# Minibinder substitutions against an anti-sigma factor antagonist

The target was an anti-sigma factor antagonist from Micromonosporaceae.

Target sequence: MNVSRHDDGAGAVRLALAGELELSTVDQLREHVTREFGTVQRPQQLVIDMAAVTFCDSTGLAALIDARATAADHHADFSVINPSRMTRTIMQVTGLLELLTGADEPCPL

Starting binder: MAIKKFSKAEIRFFLEIALLLRDKIEEYRRYYEENGNPELAAEYSRYLDRMDESIAELKEALA

In silico complex, binder last:
Amino acid sequence: MNVSRHDDGAGAVRLALAGELELSTVDQLREHVTREFGTVQRPQQLVIDMAAVTFCDSTGLAALIDARATAADHHADFSVINPSRMTRTIMQVTGLLELLTGADEPCPL
Amino acid sequence: MAIKKFSKAEIRFFLEIALLLRDKIEEYRRYYEENGNPELAAEYSRYLDRMDESIAELKEALA
């Protein structure tokens, strides 16, 4: 898994994930998030961009929840953007959508 | 949410995920309450309520 950091200005940091988010790769996300909040210029907003994520399981979702909690501990806003249709469906049916994305989105029927 | 579109195998899979991650959210809620952060604890309680509604729907679909 690759993580690309983008400084979007106004204290917003976007971590663009590429590849699979699962047991063997989640520590890469955790390390990047820890690094962001361990610096002097801590983000006011953390965005996890999943547009290039090809697979995400329950371990991947747990790591996103950990990232959200880290952001909350440092009083930063948090959101996941661009989850795959399957990942979004899992978030919706399990009740995690608002927690991870910050907004209700229409269910595509 | 149109849960009826999914097979029982898919619903069991979603329910297993929901229950596992609910335990994680509850651990964060308890941590915030015990460590002097009642506003975050209340926020996580709202998320648990949303998850419990989804879990109830998933369990009903398996009945």

All structures and binding effects were computed, and none was tested experimentally.

## Phe14Ile/Leu40Tyr

Phe14Ile/Leu40Tyr was predicted to weaken binding relative to the starting design, which remained the baseline. In the binder's first helix, Phe14 had rested on target Ile90 and Val93, whereas the smaller isoleucine only grazed Val93 and Thr94. In the second helix, Tyr40 added hydrogen bonds to target His75 and the Ala72 backbone. The lost hydrophobic packing may have outweighed them.

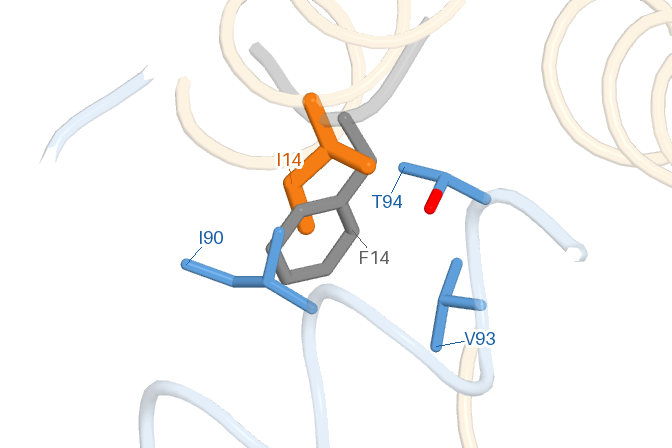
Phe14Ile near target Ile90, Val93 and Thr94, with the old side chain gray, the new one orange and target residues blue. These views use one predicted model apiece and draw its polar contacts as dashes; the discussion ignores those that don't recur across predictions.

## Tyr47Phe/Met51Trp

Tyr47Phe/Met51Trp brought a large predicted loss. Lacking the hydroxyl, binder Phe47 kept its packing on target Glu98 and Leu99 but lost Arg68. Trp51, a turn further along the second helix, bonded to the backbone of target Thr94, while binder Ser54 stopped packing there. Either the missing polar group or the added bulk could have been responsible.

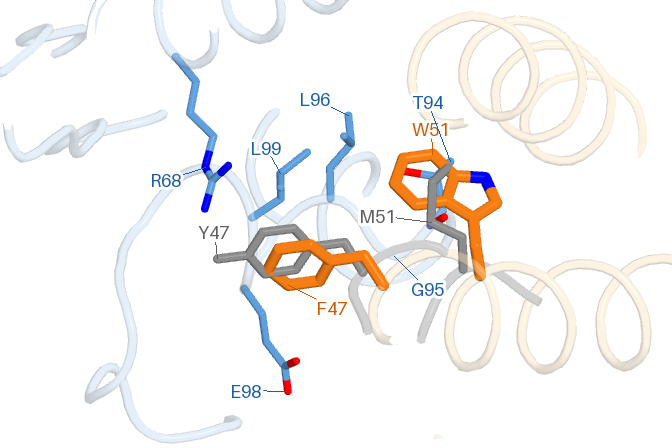
Tyr47Phe/Met51Trp with target Arg68, Thr94, Leu96, Glu98 and Leu99.

## Tyr47Arg/Arg50Lys

Tyr47Arg/Arg50Lys was inferior by the score. Binder Arg47 retained only target Leu99, its positive charge probably a poor match for target Arg68. The shorter Lys50 gave up salt bridges to target Glu98 and Asp104.

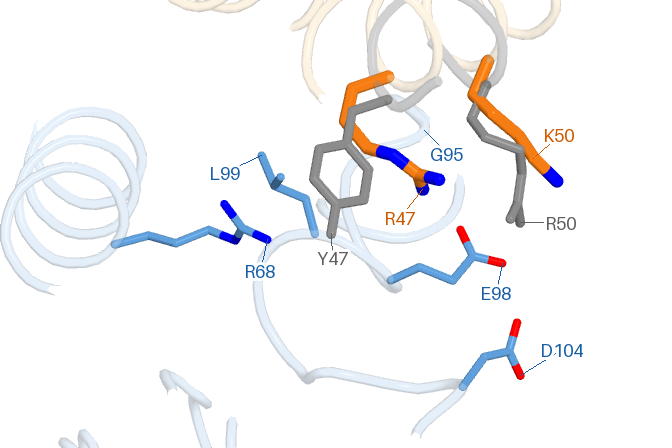
Tyr47Arg/Arg50Lys with target Arg68, Glu98, Leu99 and Asp104.

## Glu43Gly/Leu58Tyr

The predicted effect of Glu43Gly/Leu58Tyr was negative. Binder Tyr58 packed against target Val93 and bonded to its backbone, where leucine had hardly reached. Gly43, however, removed a salt bridge to target Arg68 and may also have loosened the second helix.

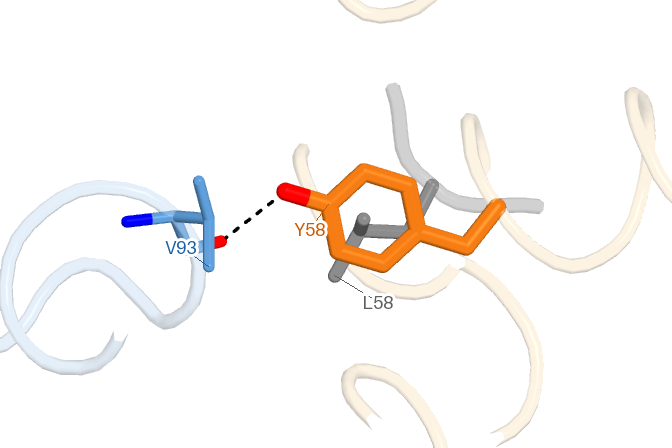
Leu58Tyr beside target Val93.

## Leu21Val/Tyr47Leu

Leu21Val/Tyr47Leu was predicted to impair binding. Binder Leu21 had spanned target Leu61, Ala62, Ile65 and Leu96, but valine reached only the two leucines. Binder Leu47 held on to target Leu99 and lost Arg68 and Glu98. Both thinner packing and a missing hydrogen bond were plausible causes.

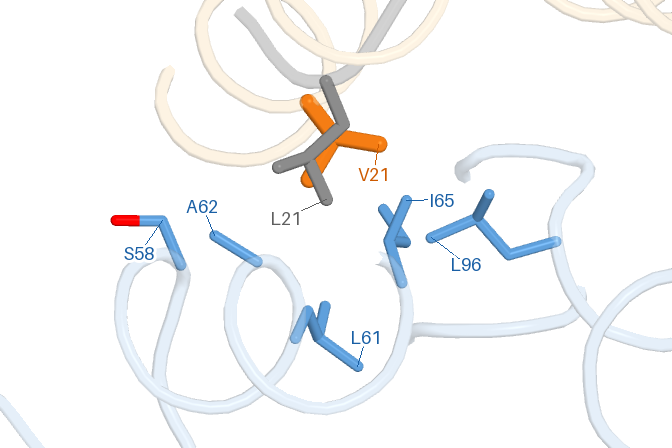
Leu21Val among target Leu61, Ala62, Ile65 and Leu96.

## Ile17Leu/Tyr44Arg

Ile17Leu/Tyr44Arg was predicted to weaken binding sharply. Binder Leu17 stayed against target Ser58 and traded Ile90 for Thr94. Binder Tyr44 had hydrogen-bonded to target Arg68, and arginine instead placed a like charge beside it. Repulsion seemed the likelier cause, although the substitutions were not tried separately.

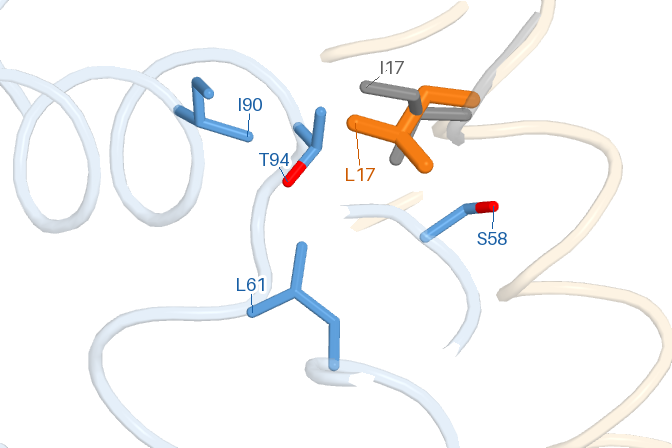
Ile17Leu with target Ser58, Leu61, Ile90 and Thr94.

## Met1Tyr/Met51Ile

Met1Tyr/Met51Ile gave a predicted loss. At the binder's N-terminus, tyrosine lost methionine's packing on target Gln92 and Val93. Binder Ile51 lay against target Gly95 and Leu96 as methionine had. Its branched shape may have fitted less well, but the contacts did not settle the cause.

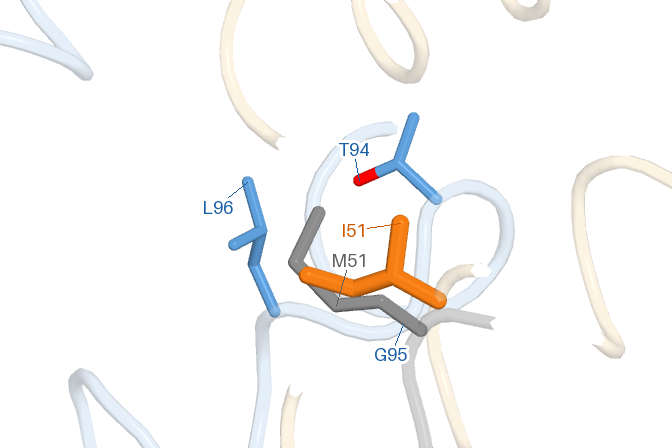
Met51Ile against target Thr94, Gly95 and Leu96.

## Tyr28Asn/Ser54His

By the score, Tyr28Asn/Ser54His was inferior to the baseline. Binder Tyr28 had covered target Ile65 and Ala69 while hydrogen-bonding to Asp66, and the short asparagine scarcely reached this helix. Binder His54 bonded to the target backbone at Gln92 and Val93 instead of Gly95. Its broader packing apparently did not compensate for the lost tyrosine.

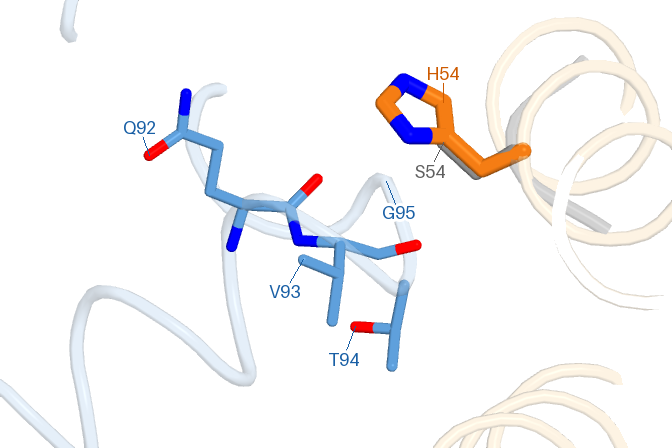
Ser54His alongside target Gln92, Val93, Thr94 and Gly95.

## Phe6Leu/Ala18Glu

Phe6Leu/Ala18Glu left predicted binding about the same and was not kept. The binder adopted a different pose, in which Leu6 left target Thr89 and brushed Leu23. Binder Ala18 had sat against target Thr94, whereas Glu18 hydrogen-bonded to target Ser58, close to the like-charged Asp57. The result therefore said little about glutamate in the original pose.

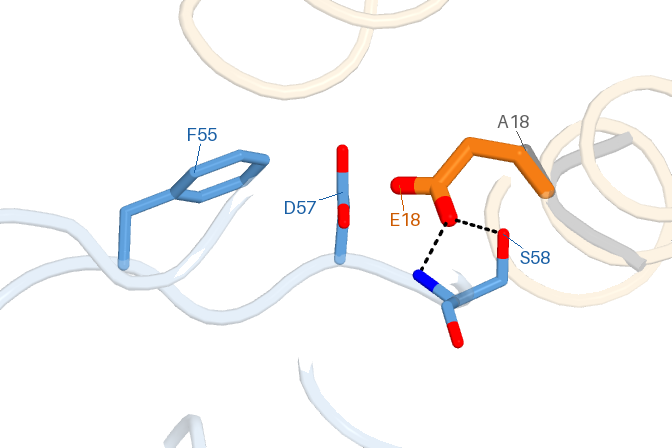
Ala18Glu near target Phe55, Asp57 and Ser58, with the old binder superposed on the new pose.

## Lys24Ser/Leu40Ile

Lys24Ser/Leu40Ile had a negative predicted effect. Binder Lys24 had laid its aliphatic stem across target Ala62 and Ile65 and paired its charge with Asp66. Serine did neither, a likely cost, though binder Ile40 also drew back from target Ala72.

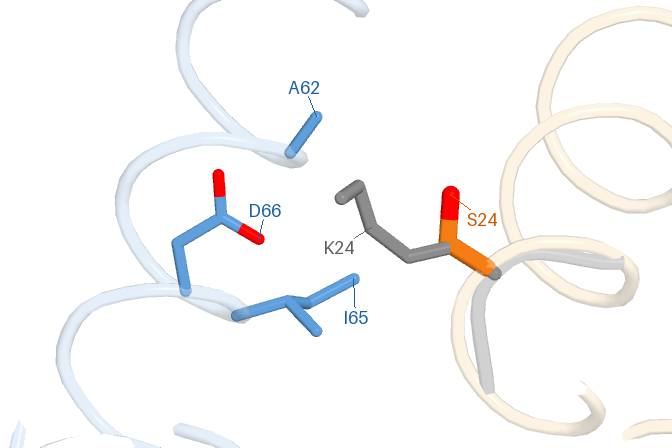
Lys24Ser facing target Ala62, Ile65 and Asp66.

## Leu40Val/Arg46Lys

Leu40Val/Arg46Lys was roughly neutral by the score, so the baseline stood. Binder Val40 no longer reached target Ala72, and Lys46, like the arginine before it, only skimmed target Glu98. Both positions seemed peripheral. Binder Tyr44 and Tyr47 also lost their hydrogen bonds to target Arg68, suggesting that these bonds were not essential in themselves.

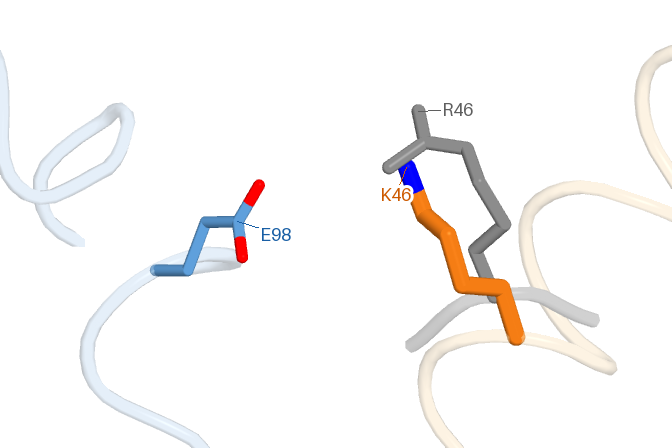
Arg46Lys near target Glu98.

## Met1Pro/Glu39Lys

Met1Pro/Glu39Lys made no appreciable predicted difference and was not carried forward. Binder Pro1 gave up packing on target Gln92 and Val93, while position 39 had no lasting target contact with either charge. The terminal methionine's contacts thus appeared dispensable.

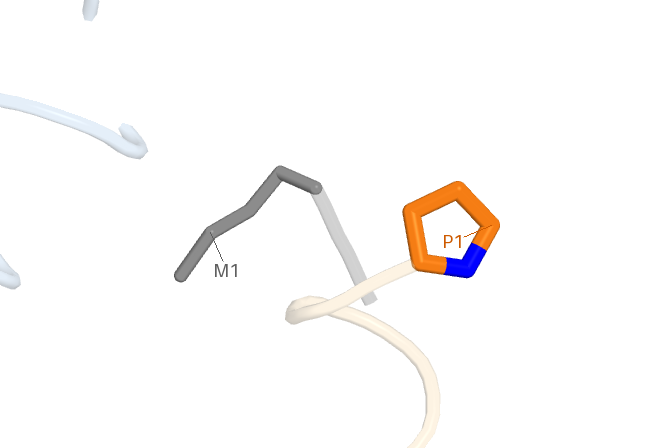
Met1Pro with the old binder overlaid on the new pose and no target residue near enough to draw.

## Met1Trp/Ile25Tyr

Met1Trp/Ile25Tyr was predicted to impair binding severely. Binder Trp1 still touched target Val93, and Tyr25 added target Leu96 to isoleucine's partners, Ile65 and Leu99. Elsewhere, binder Tyr47 lost target Arg68, and binder Met51 lost target Gly95. The larger ring at 25 may have disturbed the seating of the second helix.

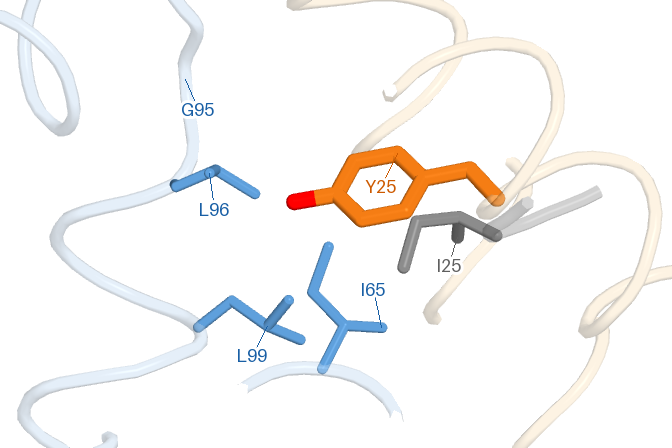
Ile25Tyr among target Ile65, Gly95, Leu96 and Leu99.

## Met1Ser/Tyr32Trp

Met1Ser/Tyr32Trp was predicted to improve binding and became the baseline. Binder Tyr32 had hydrogen-bonded to target Asp73 and the Ala69 backbone, whereas tryptophan lay across Ala69, Ala72 and Asp73. Its broad ring plausibly suited the shallow surface formed by the alanines. Binder Ser1 made no persistent target contact, but its contribution was not isolated.

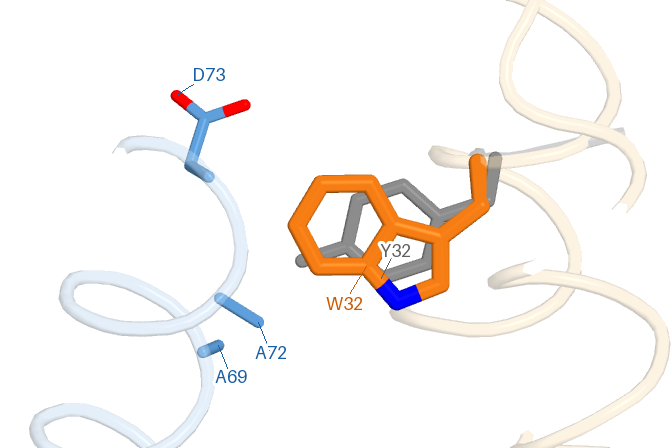
Tyr32Trp over target Ala69, Ala72 and Asp73.

## Tyr28Gln/Arg50Tyr

Against the new baseline, Tyr28Gln/Arg50Tyr was a predicted loss. Binder Gln28 preserved the hydrogen bond to target Asp66 and the packing on Ala69 but no longer covered Ile65. Binder Tyr50 replaced the salt bridge to target Glu98 with a hydrogen bond and packing. Hydrogen bonds apparently could not stand in for the ring at 28, the charge at 50, or both.

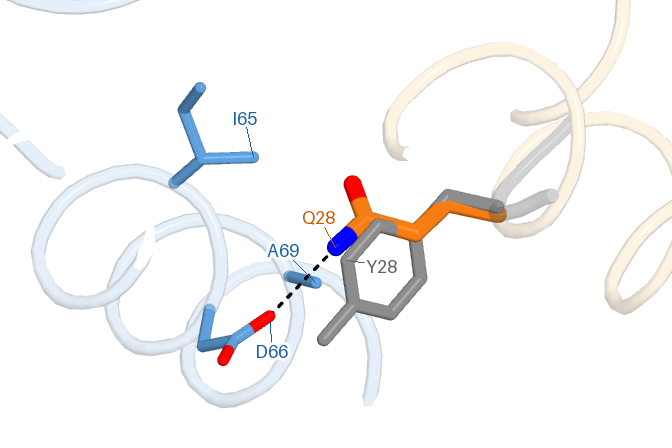
Tyr28Gln with target Ile65, Asp66 and Ala69.

## Asn37Arg/Tyr47Asp

Asn37Arg/Tyr47Asp was predicted to strengthen binding, and both substitutions joined the baseline. In the loop between the binder's helices, Asn37 had lacked a stable partner. Arginine reached target Asp73 for a salt bridge and bonded to the backbone of Ala72 and Asp73. Binder Asp47 turned a hydrogen bond with target Arg68 into a salt bridge while still touching Leu99. Each substitution complemented a target charge, so either or both could have helped.

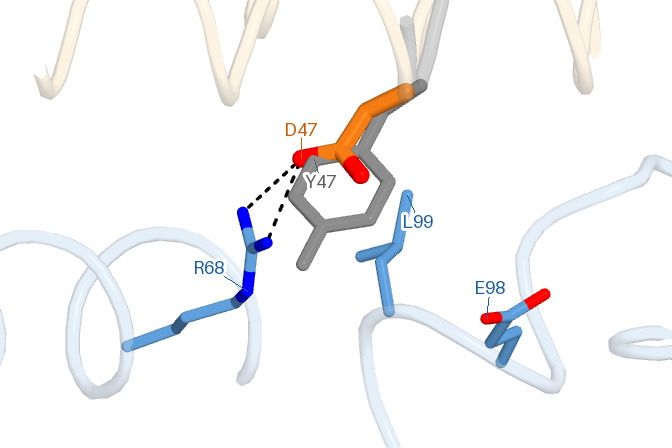
Tyr47Asp with target Arg68, Glu98 and Leu99.

## Ala18Ser/Arg37Gly

The Ala18Ser/Arg37Gly mutant was inferior by the score. Binder Ser18 kept alanine's contact with target Thr94, but Gly37 lost every interaction with target Ala72 and Asp73. Packing also thinned at binder Leu21, Tyr28 and Trp32. This was consistent with a useful role for Arg37, though the serine may have contributed to the outcome.

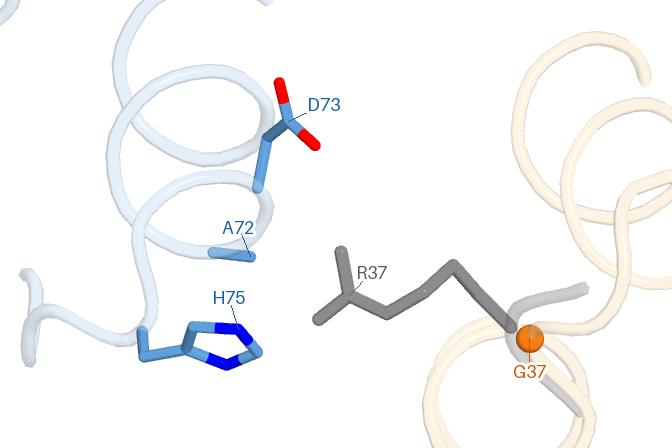
Arg37Gly near target Ala72, Asp73 and His75.

## Leu21Met/Glu43Ile

Predicted binding was essentially unchanged by Leu21Met/Glu43Ile, and the baseline stayed. Binder Met21 covered the same hydrophobic patch as leucine and also reached target Ser58. Binder Ile43 lost the salt bridge to target Arg68, perhaps tolerably because binder Asp47 now offered another acidic partner.

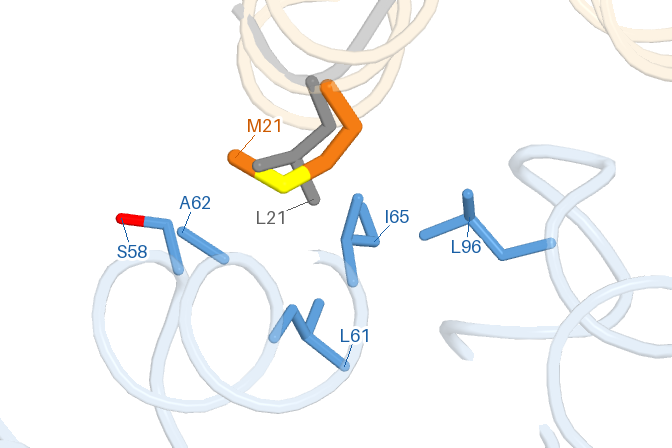
Leu21Met among target Ser58, Leu61, Ala62, Ile65 and Leu96.

## Phe6Tyr/Ala18Gly

Phe6Tyr/Ala18Gly scored about level with the baseline and was not adopted. Either aromatic ring at binder position 6 rested on target Thr89. Binder Gly18 had little contact with target Thr94, and neighboring Ile17 shifted from that threonine to target Ile90, possibly compensating.

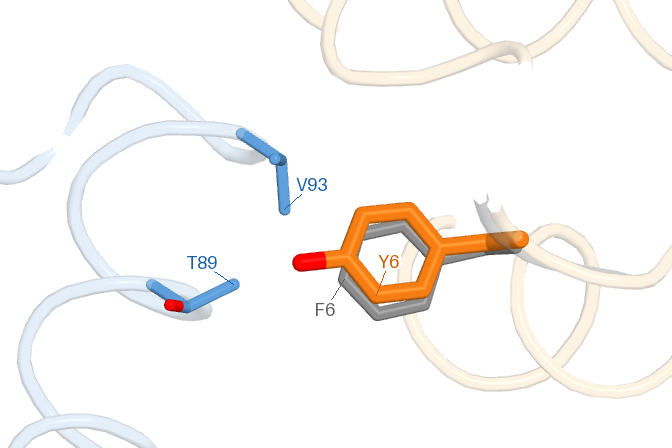
Phe6Tyr beside target Thr89 and Val93.

## Met1Ser/Tyr32Trp/Asn37Arg/Tyr47Asp

The best design carried Met1Ser/Tyr32Trp/Asn37Arg/Tyr47Asp. It was superior to the start by the score, and its interface was modeled with confidence.

Final binder: SAIKKFSKAEIRFFLEIALLLRDKIEEYRRYWEENGRPELAAEYSRDLDRMDESIAELKEALA

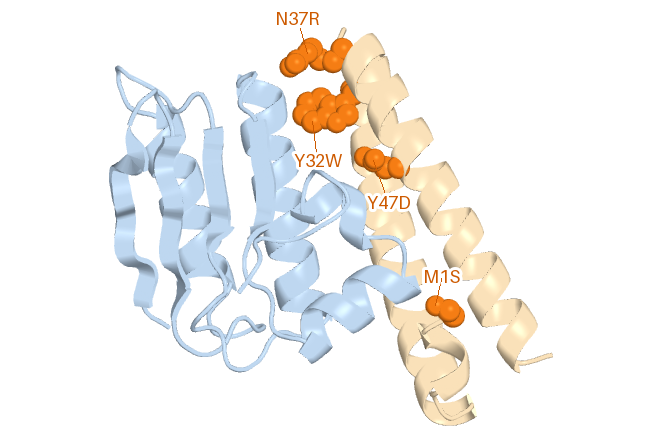
The final complex, with the target pale blue, the binder pale orange and the substituted side chains as orange spheres.

The predictions favored a hydrophobic face on the binder's first helix: Phe14 against target Ile90 and Val93, leucine or methionine at binder position 21 over target Leu61, Ile65 and Leu96, and a compact Ile25. Further along, binder Lys24 and Tyr28 combined packing with polar bonds to target Asp66, and binder Trp32 covered target Ala69. Around this core they favored complementary charges, with binder Arg37, Asp47 and Arg50 facing target Asp73, Arg68 and Glu98, respectively.

Because substitutions came in pairs, individual liabilities remained inferences. The predictions argued against positive charge at binder positions 44 and 47, large aromatics at 25 and 51, and smaller side chains at 14, 21, 24, 28 and 37.